An antibody Fv against a Bacillales transposase

The target was a transposase from Bacillales, possibly a single domain of it: MSRQVFDEDFKRSTVQMMIEQNKPVAQAARELDINPNTLHNWKKKFSSEFIRESLPQMTEDQQLRAFQKRIRDLEEENAILKRLCTSSRKTIGKILIYS

The starting binder was an antibody Fv with a heavy and a light chain: VH: EVQLQQSGPELVKPGASVKMSCKASGYTFTSSAMHWVKQKPGQGLEWIGYIIPHSGTTKYNEKFKGKATLTSDKSSSTAYMELSSLTSEDSAVYYCARNFKLDYWGQGTLVTVSA VL: DIVMTQSPATLSVTPGDRVSLSCRASQSVSSNLHWYRQKSHESPRLLIKYATKLESGIPSRFSGSGSGSDFTLSINSVEPEDVGVYYCQNIRLFLVTFGSGTKLEIK

Folding the sequences together gives this model.
Amino acid sequence: MSRQVFDEDFKRSTVQMMIEQNKPVAQAARELDINPNTLHNWKKKFSSEFIRESLPQMTEDQQLRAFQKRIRDLEEENAILKRLCTSSRKTIGKILIYS
Amino acid sequence: EVQLQQSGPELVKPGASVKMSCKASGYTFTSSAMHWVKQKPGQGLEWIGYIIPHSGTTKYNEKFKGKATLTSDKSSSTAYMELSSLTSEDSAVYYCARNFKLDYWGQGTLVTVSA
Amino acid sequence: DIVMTQSPATLSVTPGDRVSLSCRASQSVSSNLHWYRQKSHESPRLLIKYATKLESGIPSRFSGSGSGSDFTLSINSVEPEDVGVYYCQNIRLFLVTFGSGTKLEIK
Repeated sequence: MSRQVFDEDFKRSTVQMMIEQNKPVAQAARELDINPNTLHNWKKKFSSEFIRESLPQMTEDQQLRAFQKRIRDLEEENAILKRLCTSSRKTIGKILIYS
Repeated sequence: EVQLQQSGPELVKPGASVKMSCKASGYTFTSSAMHWVKQKPGQGLEWIGYIIPHSGTTKYNEKFKGKATLTSDKSSSTAYMELSSLTSEDSAVYYCARNFKLDYWGQGTLVTVSA
Repeated sequence: DIVMTQSPATLSVTPGDRVSLSCRASQSVSSNLHWYRQKSHESPRLLIKYATKLESGIPSRFSGSGSGSDFTLSINSVEPEDVGVYYCQNIRLFLVTFGSGTKLEIK
């Protein structure tokens, strides 16, 4: 029995669309019939890559907004990981940072 | 190597239906979306819709709702498109193409609608 | 709906010329913009993905640039094999739109 595998460019295109068009994970998950948790993981993996690759073609104002958004996403992610760690799930929190 | 092998040309009469196939090989069929694209002779490319074989979920260009029906069969790695109520405006080459970036294309299926 | 306008409609060039093909969106789009070349009687072939990334196996004379609503495909030294119709394509809200096409001809 093989596990479901998605093509890396399919994942990347999906995340890029979600970020640049401000599409909520829940909406994308319904439209693609893909687990919301799976899409969240794809977003985490590819968000930094998308920002890095877009920087040279952005105005300074666009760059500032992209960094501010990334900072907010990381702060939210950090808050989630802190809650997991304080509920005796400290090891799980470290794994999530690297996934 | 990724290959998308489409079914052969179809000569059909107005009002009929036609169902064509796109058999995928060289990759995991359920790993992405399969798109369908229309090209009338001497004209540009027109997106019809996609299917996600993993779930069977489809998305259609509004222009083609009611005209095109997309299905797939995981066990044979084959995507299908059926065109209904054919008119001369449906005479075209129809392509399947993989993924959102359309990185691989089938060779096309020519449909000719003639009285 | 997004309209993708390509210009010029037809471009006649001499081998060795540097050329630029324009793709303009009616609204700002993501960098999910891709470029294809279709030779006569062939399927389209992906050249540039994500606006700027060269697809594997495509000659380095091809490049892409732009963001937002204005995108450019450049060929820094046209070769006779580059004859064909060039299309841009984008995805917005999981809807796919193709540009009108630019026909590249050799004089």

The site centred on a target helix bearing D9, F10, R12, S13, Q16, M17, E20 and Q21, with the loop from Q4 to D7 on one side and E31, L32 and D33 nearby. It mixed greasy side chains with polar and acidic ones. Binder residues are marked heavy or light here, unmarked residues are the target's, and numbering runs sequentially along each chain. All structures and outcomes were computed, with the effect of each change inferred from a prediction and never measured.

The first round changed heavy S to N at position 55, T to V at 57 and F to Y at 100, and light F to L at 94. Heavy S55 had rested on D33, and heavy T57 had grazed E31 through D33. Heavy F100 had lain against F10, S13 and M17, and light F94 against M17, K23, A28, E31 and L32. These substitutions made the binder a worse predicted partner than the start, which remained the incumbent. No reliable pose emerged, and blame could not be divided among the four.

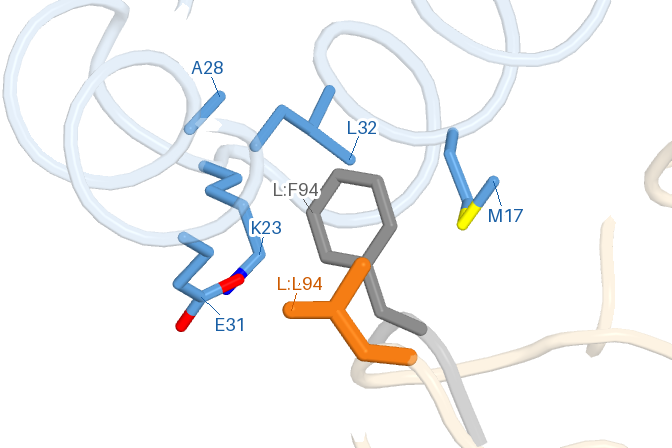
Light F to L at position 94, overlaid on the incumbent's pose near M17, A28 and L32, with the old side chain gray, the new one orange and target residues blue. Dashes in these pictures mark polar contacts in a single prediction; the text follows the consensus of the predictions, so the two can differ.

The next round changed heavy H to G at position 54 and light T to R at 52. The histidine had hydrogen-bonded to Q4 and leaned on F6, while the threonine had no steady contact. Following these changes, the binder was predicted to bind far more weakly, and its placement became uncertain. Glycine leaves no side chain to meet F6 and can loosen a loop, though the arginine may also have mattered.

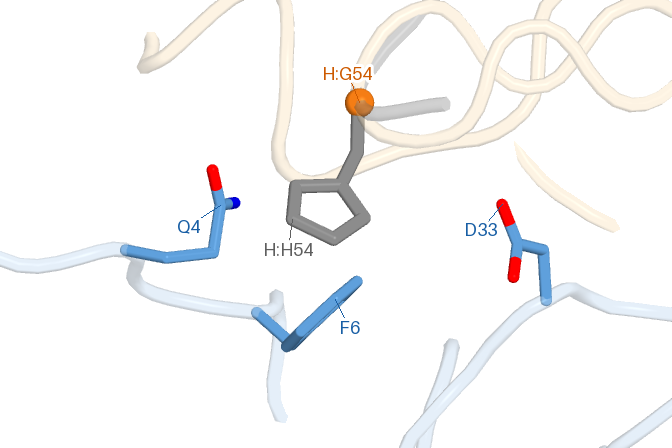
Heavy H to G at position 54, overlaid on the incumbent's pose beside Q4 and F6.

Heavy S to T at position 55 was then paired with light L to F at 33. The serine had touched D33, and the leucine had made no lasting contact. Predicted binding went up, and this variant became the incumbent. Heavy T55 still met D33, and light F33 stayed clear of the target. Nearby, heavy I52 gained contact with F6, and heavy H54 shifted its packing from Q4 to V5. Threonine keeps the hydroxyl while restricting motion, so it may have steadied the loop, but an indirect effect of light F33 was also possible.

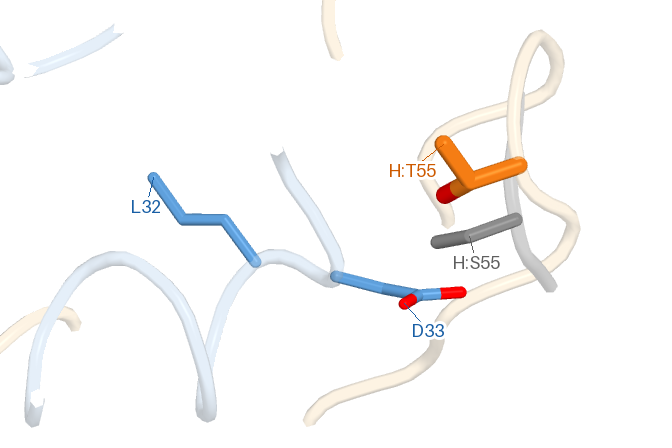
Heavy S to T at position 55, beside L32 and D33.

The fourth round changed heavy A to I at position 33 and light F to D at 94. The alanine had just reached F10, and the phenylalanine had covered T14, M17, K23, A28, E31 and L32. The pair made modelled binding far worse, with no dependable pose. Aspartate probably suited this largely greasy patch poorly, especially beside the like charge of E31.

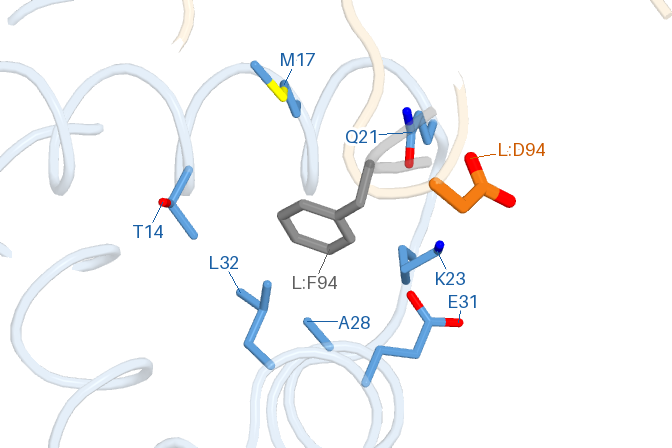
Light F to D at position 94, among M17, K23, E31 and L32.

Next came heavy S to K at position 32 and light S to E at 30. The heavy serine had brushed F6, D7 and F10, and the light one had sat against E20. Afterwards the binder was expected to bind far more weakly and could not be placed with confidence. The glutamate may have been repelled by E20, and the lysine may have lacked room.

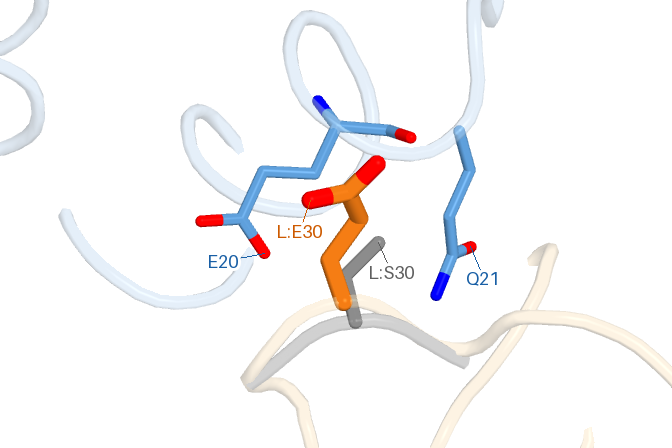
Light S to E at position 30, overlaid on the incumbent's pose near E20 and Q21.

The sixth round changed heavy S to D at position 31 and T to V at 55, and light K to L at 53 and L to F at 93. Heavy S31 had touched F6 and shared a backbone hydrogen bond with D7, and heavy T55 had met D33. Light K53 had formed a salt bridge with E53, while light L93 had touched K23 and bonded to Q21 through its backbone. Computed binding fell steeply, and the pose was unresolved. An added acid near D7, a lost hydroxyl and a lost salt bridge were all plausible costs.

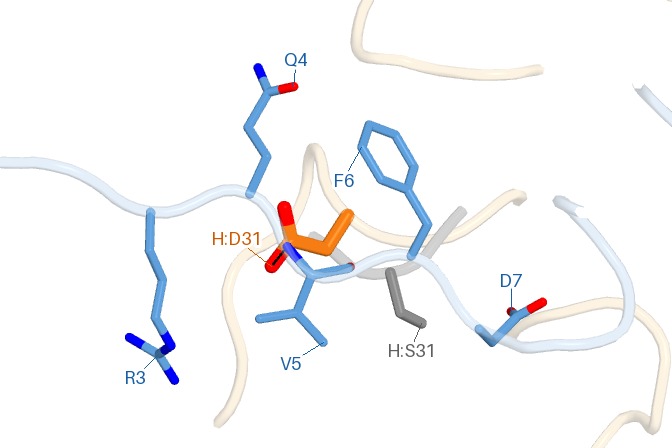
Heavy S to D at position 31, along the target stretch from R3 to D7.

Heavy D to Y at position 103 was tried with light Y to I at 50. The aspartate had sat close to the like charge of D9, and the tyrosine had lain against R12 and Q16 while hydrogen-bonding to S13. The substitutions made the binder far worse in the prediction, which gave no trustworthy pose. Any relief of repulsion may have been outweighed by losing the ring and hydroxyl that suited this polar face.

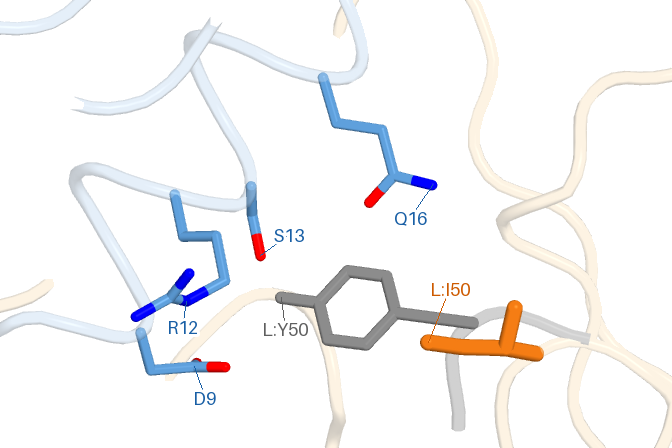
Light Y to I at position 50, facing D9, R12, S13 and Q16.

The eighth round changed heavy T to R at position 30, and light Y to N at 50, L to W at 93 and F to S at 94. Heavy T30 had skimmed V5 and F6. The light residues had met R12, S13 and Q16, then Q21 and K23, then the patch around M17, respectively. The variant was predicted to bind far more weakly, in no settled position. Replacing two rings with small polar groups probably gave up much buried surface.

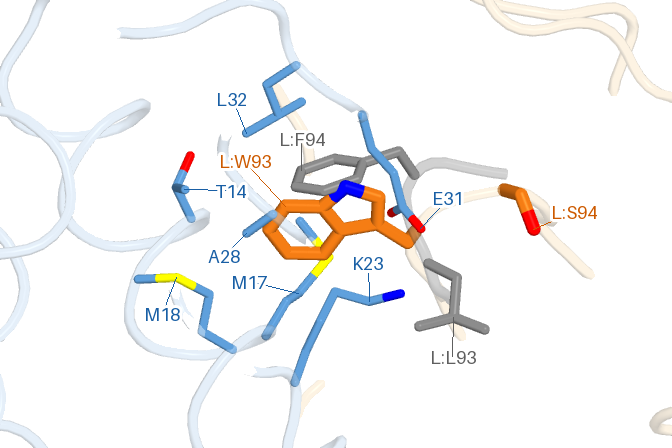
Light L to W at position 93 and F to S at 94, near M17, K23 and L32.

Heavy T to R at position 30 returned, now with light F to Y at 94, again replacing a faint contact with V5 and F6 and a broad one around M17. Expected binding dropped sharply, and the pose was uncertain. The added hydroxyl may have been costly to bury, but the arginine, common to both rounds, was equally suspect.

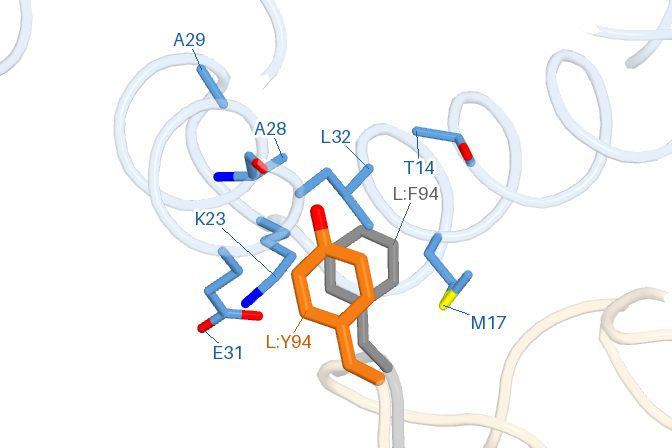
Light F to Y at position 94, overlaid on the incumbent's pose near M17, A28 and L32.

The tenth round changed heavy A to S at position 33, at the edge of F10, and light L to P at 93, where the leucine had touched K23 and its backbone had bonded to Q21. This made predicted binding far worse and left the placement unclear. Proline constrains the backbone and lacks an amide hydrogen, while serine offers little to an aromatic ring.

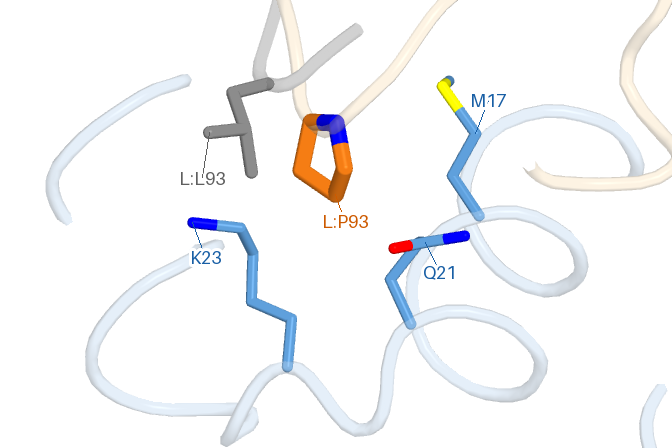
Light L to P at position 93, beside M17, Q21 and K23.

Both serines at position 31 were then replaced, heavy S to Q and light S to H. The heavy one had met F6 and the D7 backbone, and the light one had hydrogen-bonded to Q16 and E20. The binder was then modelled as binding far more weakly, without a credible pose. Larger side chains may have prevented the close approach those bonds required.

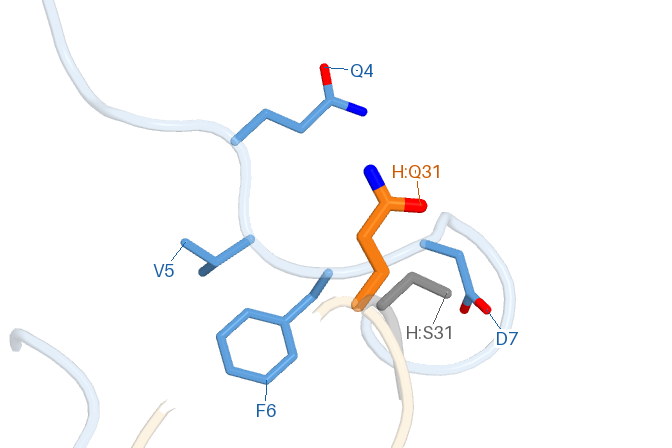
Heavy S to Q at position 31, beside Q4, V5, F6 and D7.

The twelfth round changed heavy I to P at position 52 and K to Y at 59, and light S to W at 30 and I to P at 91. Heavy I52 had nestled against F6, F10 and L32, and heavy K59 had grazed E31. Light S30 had touched E20, while light I91 had met M17 and bonded to Q21 through its backbone. Predicted binding went far down, and no firm pose remained. Two prolines could have distorted the contact loops, though no substitution was isolated.

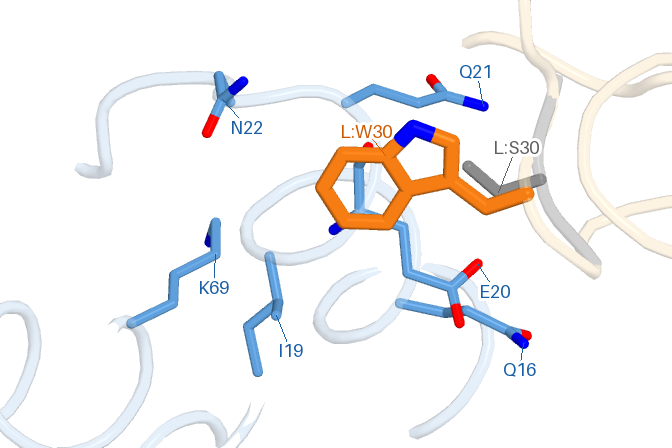
Light S to W at position 30, overlaid on the incumbent's pose near Q16, E20 and Q21.

Heavy T to S at position 55, beside D33, was combined with heavy K to E at 101, where the lysine had formed a salt bridge with D9. The pair made computed binding worse, with the pose in doubt. Turning attraction to D9 into repulsion was a likely cause, although the return to serine may have contributed.

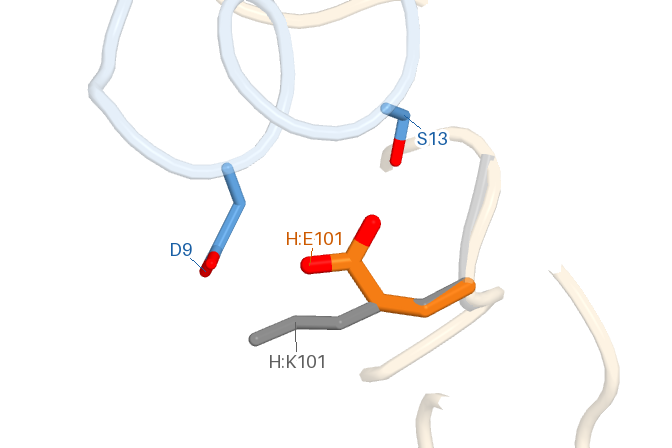
Heavy K to E at position 101, overlaid on the incumbent's pose near D9 and S13.

The fourteenth round changed heavy A to V at position 33 and light F to L at 94. The alanine had only skirted F10, while the phenylalanine had spanned the patch from T14 and M17 to L32. Following these substitutions, the binder was predicted to bind more strongly and became the incumbent. The pose shifted, with heavy V33 against F10 and light L94 against S13 and M17. Heavy T30 and H54 gained hydrogen bonds to Q4, and heavy S32 gained one to D7, while some packing with V5 and F6 was lost. Valine may have filled a gap beside F10. The same leucine had appeared in the weaker first-round variant, so its value probably depended on its companions.

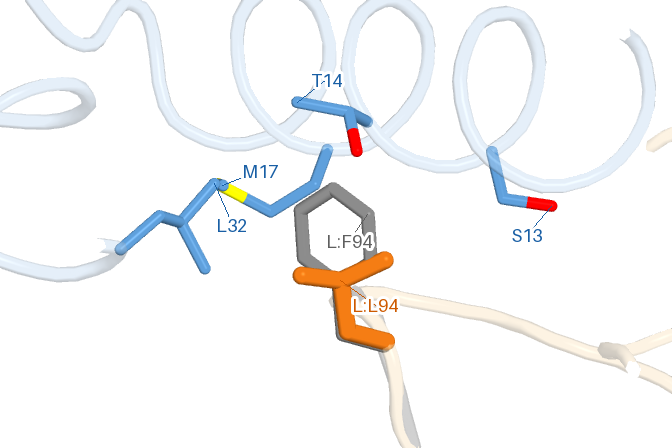
Light F to L at position 94 near S13, M17 and L32, with the earlier binder overlaid on the variant's pose.

Another round changed heavy H to A at position 54 and T to I at 57, and light V to Y at 29 and I to E at 91. Heavy H54 had bonded to Q4 and touched F6, and heavy T57 had touched L32 and bonded to its backbone. Light V29 had no steady contact, and the light I91 backbone had bonded to Q16. Predicted binding rose, and all four substitutions were kept. Heavy A54 still met F6, heavy I57 lay against L32 and D33, and heavy T55 took over the bond to the L32 backbone. Light E91 hydrogen-bonded to S13 in place of light N32, light Y29 brushed Q57, and light L93 gained M17 while losing a backbone bond to E20. Added nonpolar packing and redistributed hydrogen bonds may together have explained the gain.

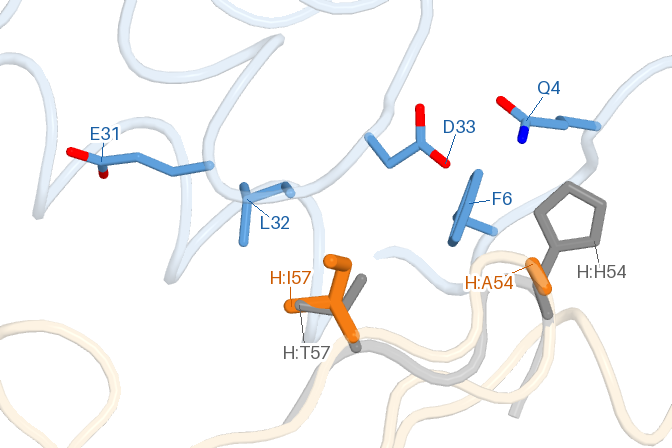
Heavy T to I at position 57 and H to A at 54, near Q4, F6, L32 and D33.

This variant was the best overall, with a confidently modelled interface and far better predicted binding than the start. It carried heavy V33, A54, T55 and I57, and light Y29, F33, E91 and L94.

Its sequence was: VH: EVQLQQSGPELVKPGASVKMSCKASGYTFTSSVMHWVKQKPGQGLEWIGYIIPATGITKYNEKFKGKATLTSDKSSSTAYMELSSLTSEDSAVYYCARNFKLDYWGQGTLVTVSA VL: DIVMTQSPATLSVTPGDRVSLSCRASQSYSSNFHWYRQKSHESPRLLIKYATKLESGIPSRFSGSGSGSDFTLSINSVEPEDVGVYYCQNERLLLVTFGSGTKLEIK

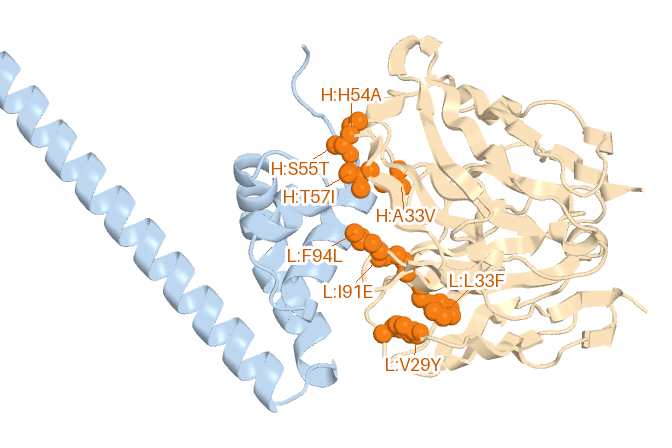
The final complex, with the target pale blue, the binder pale orange and side chains that differ from the start as orange spheres.

The predictions favored modest nonpolar side chains on the target's greasy spots: heavy A54 at F6, heavy V33 and I52 at F10, heavy I57 at L32, and light L93 and L94 at M17, with the ring of heavy F100 also covering F10. Around these they favored well-placed polar partners: small serines at heavy 31 and 32 for D7, heavy T55 for the L32 backbone, light Y50 and the heavy 100 and 101 backbone for D9, light N32 for R12 and Q16, light E91 for S13, and light R92 for E20. They disfavored variants with new acids beside D7, D9, E20 or E31, prolines in contact loops, bulk in place of close-set serines, polar groups at light 94, or loss of light Y50. Since every substitution came with others, these preferences remained inferences from combinations.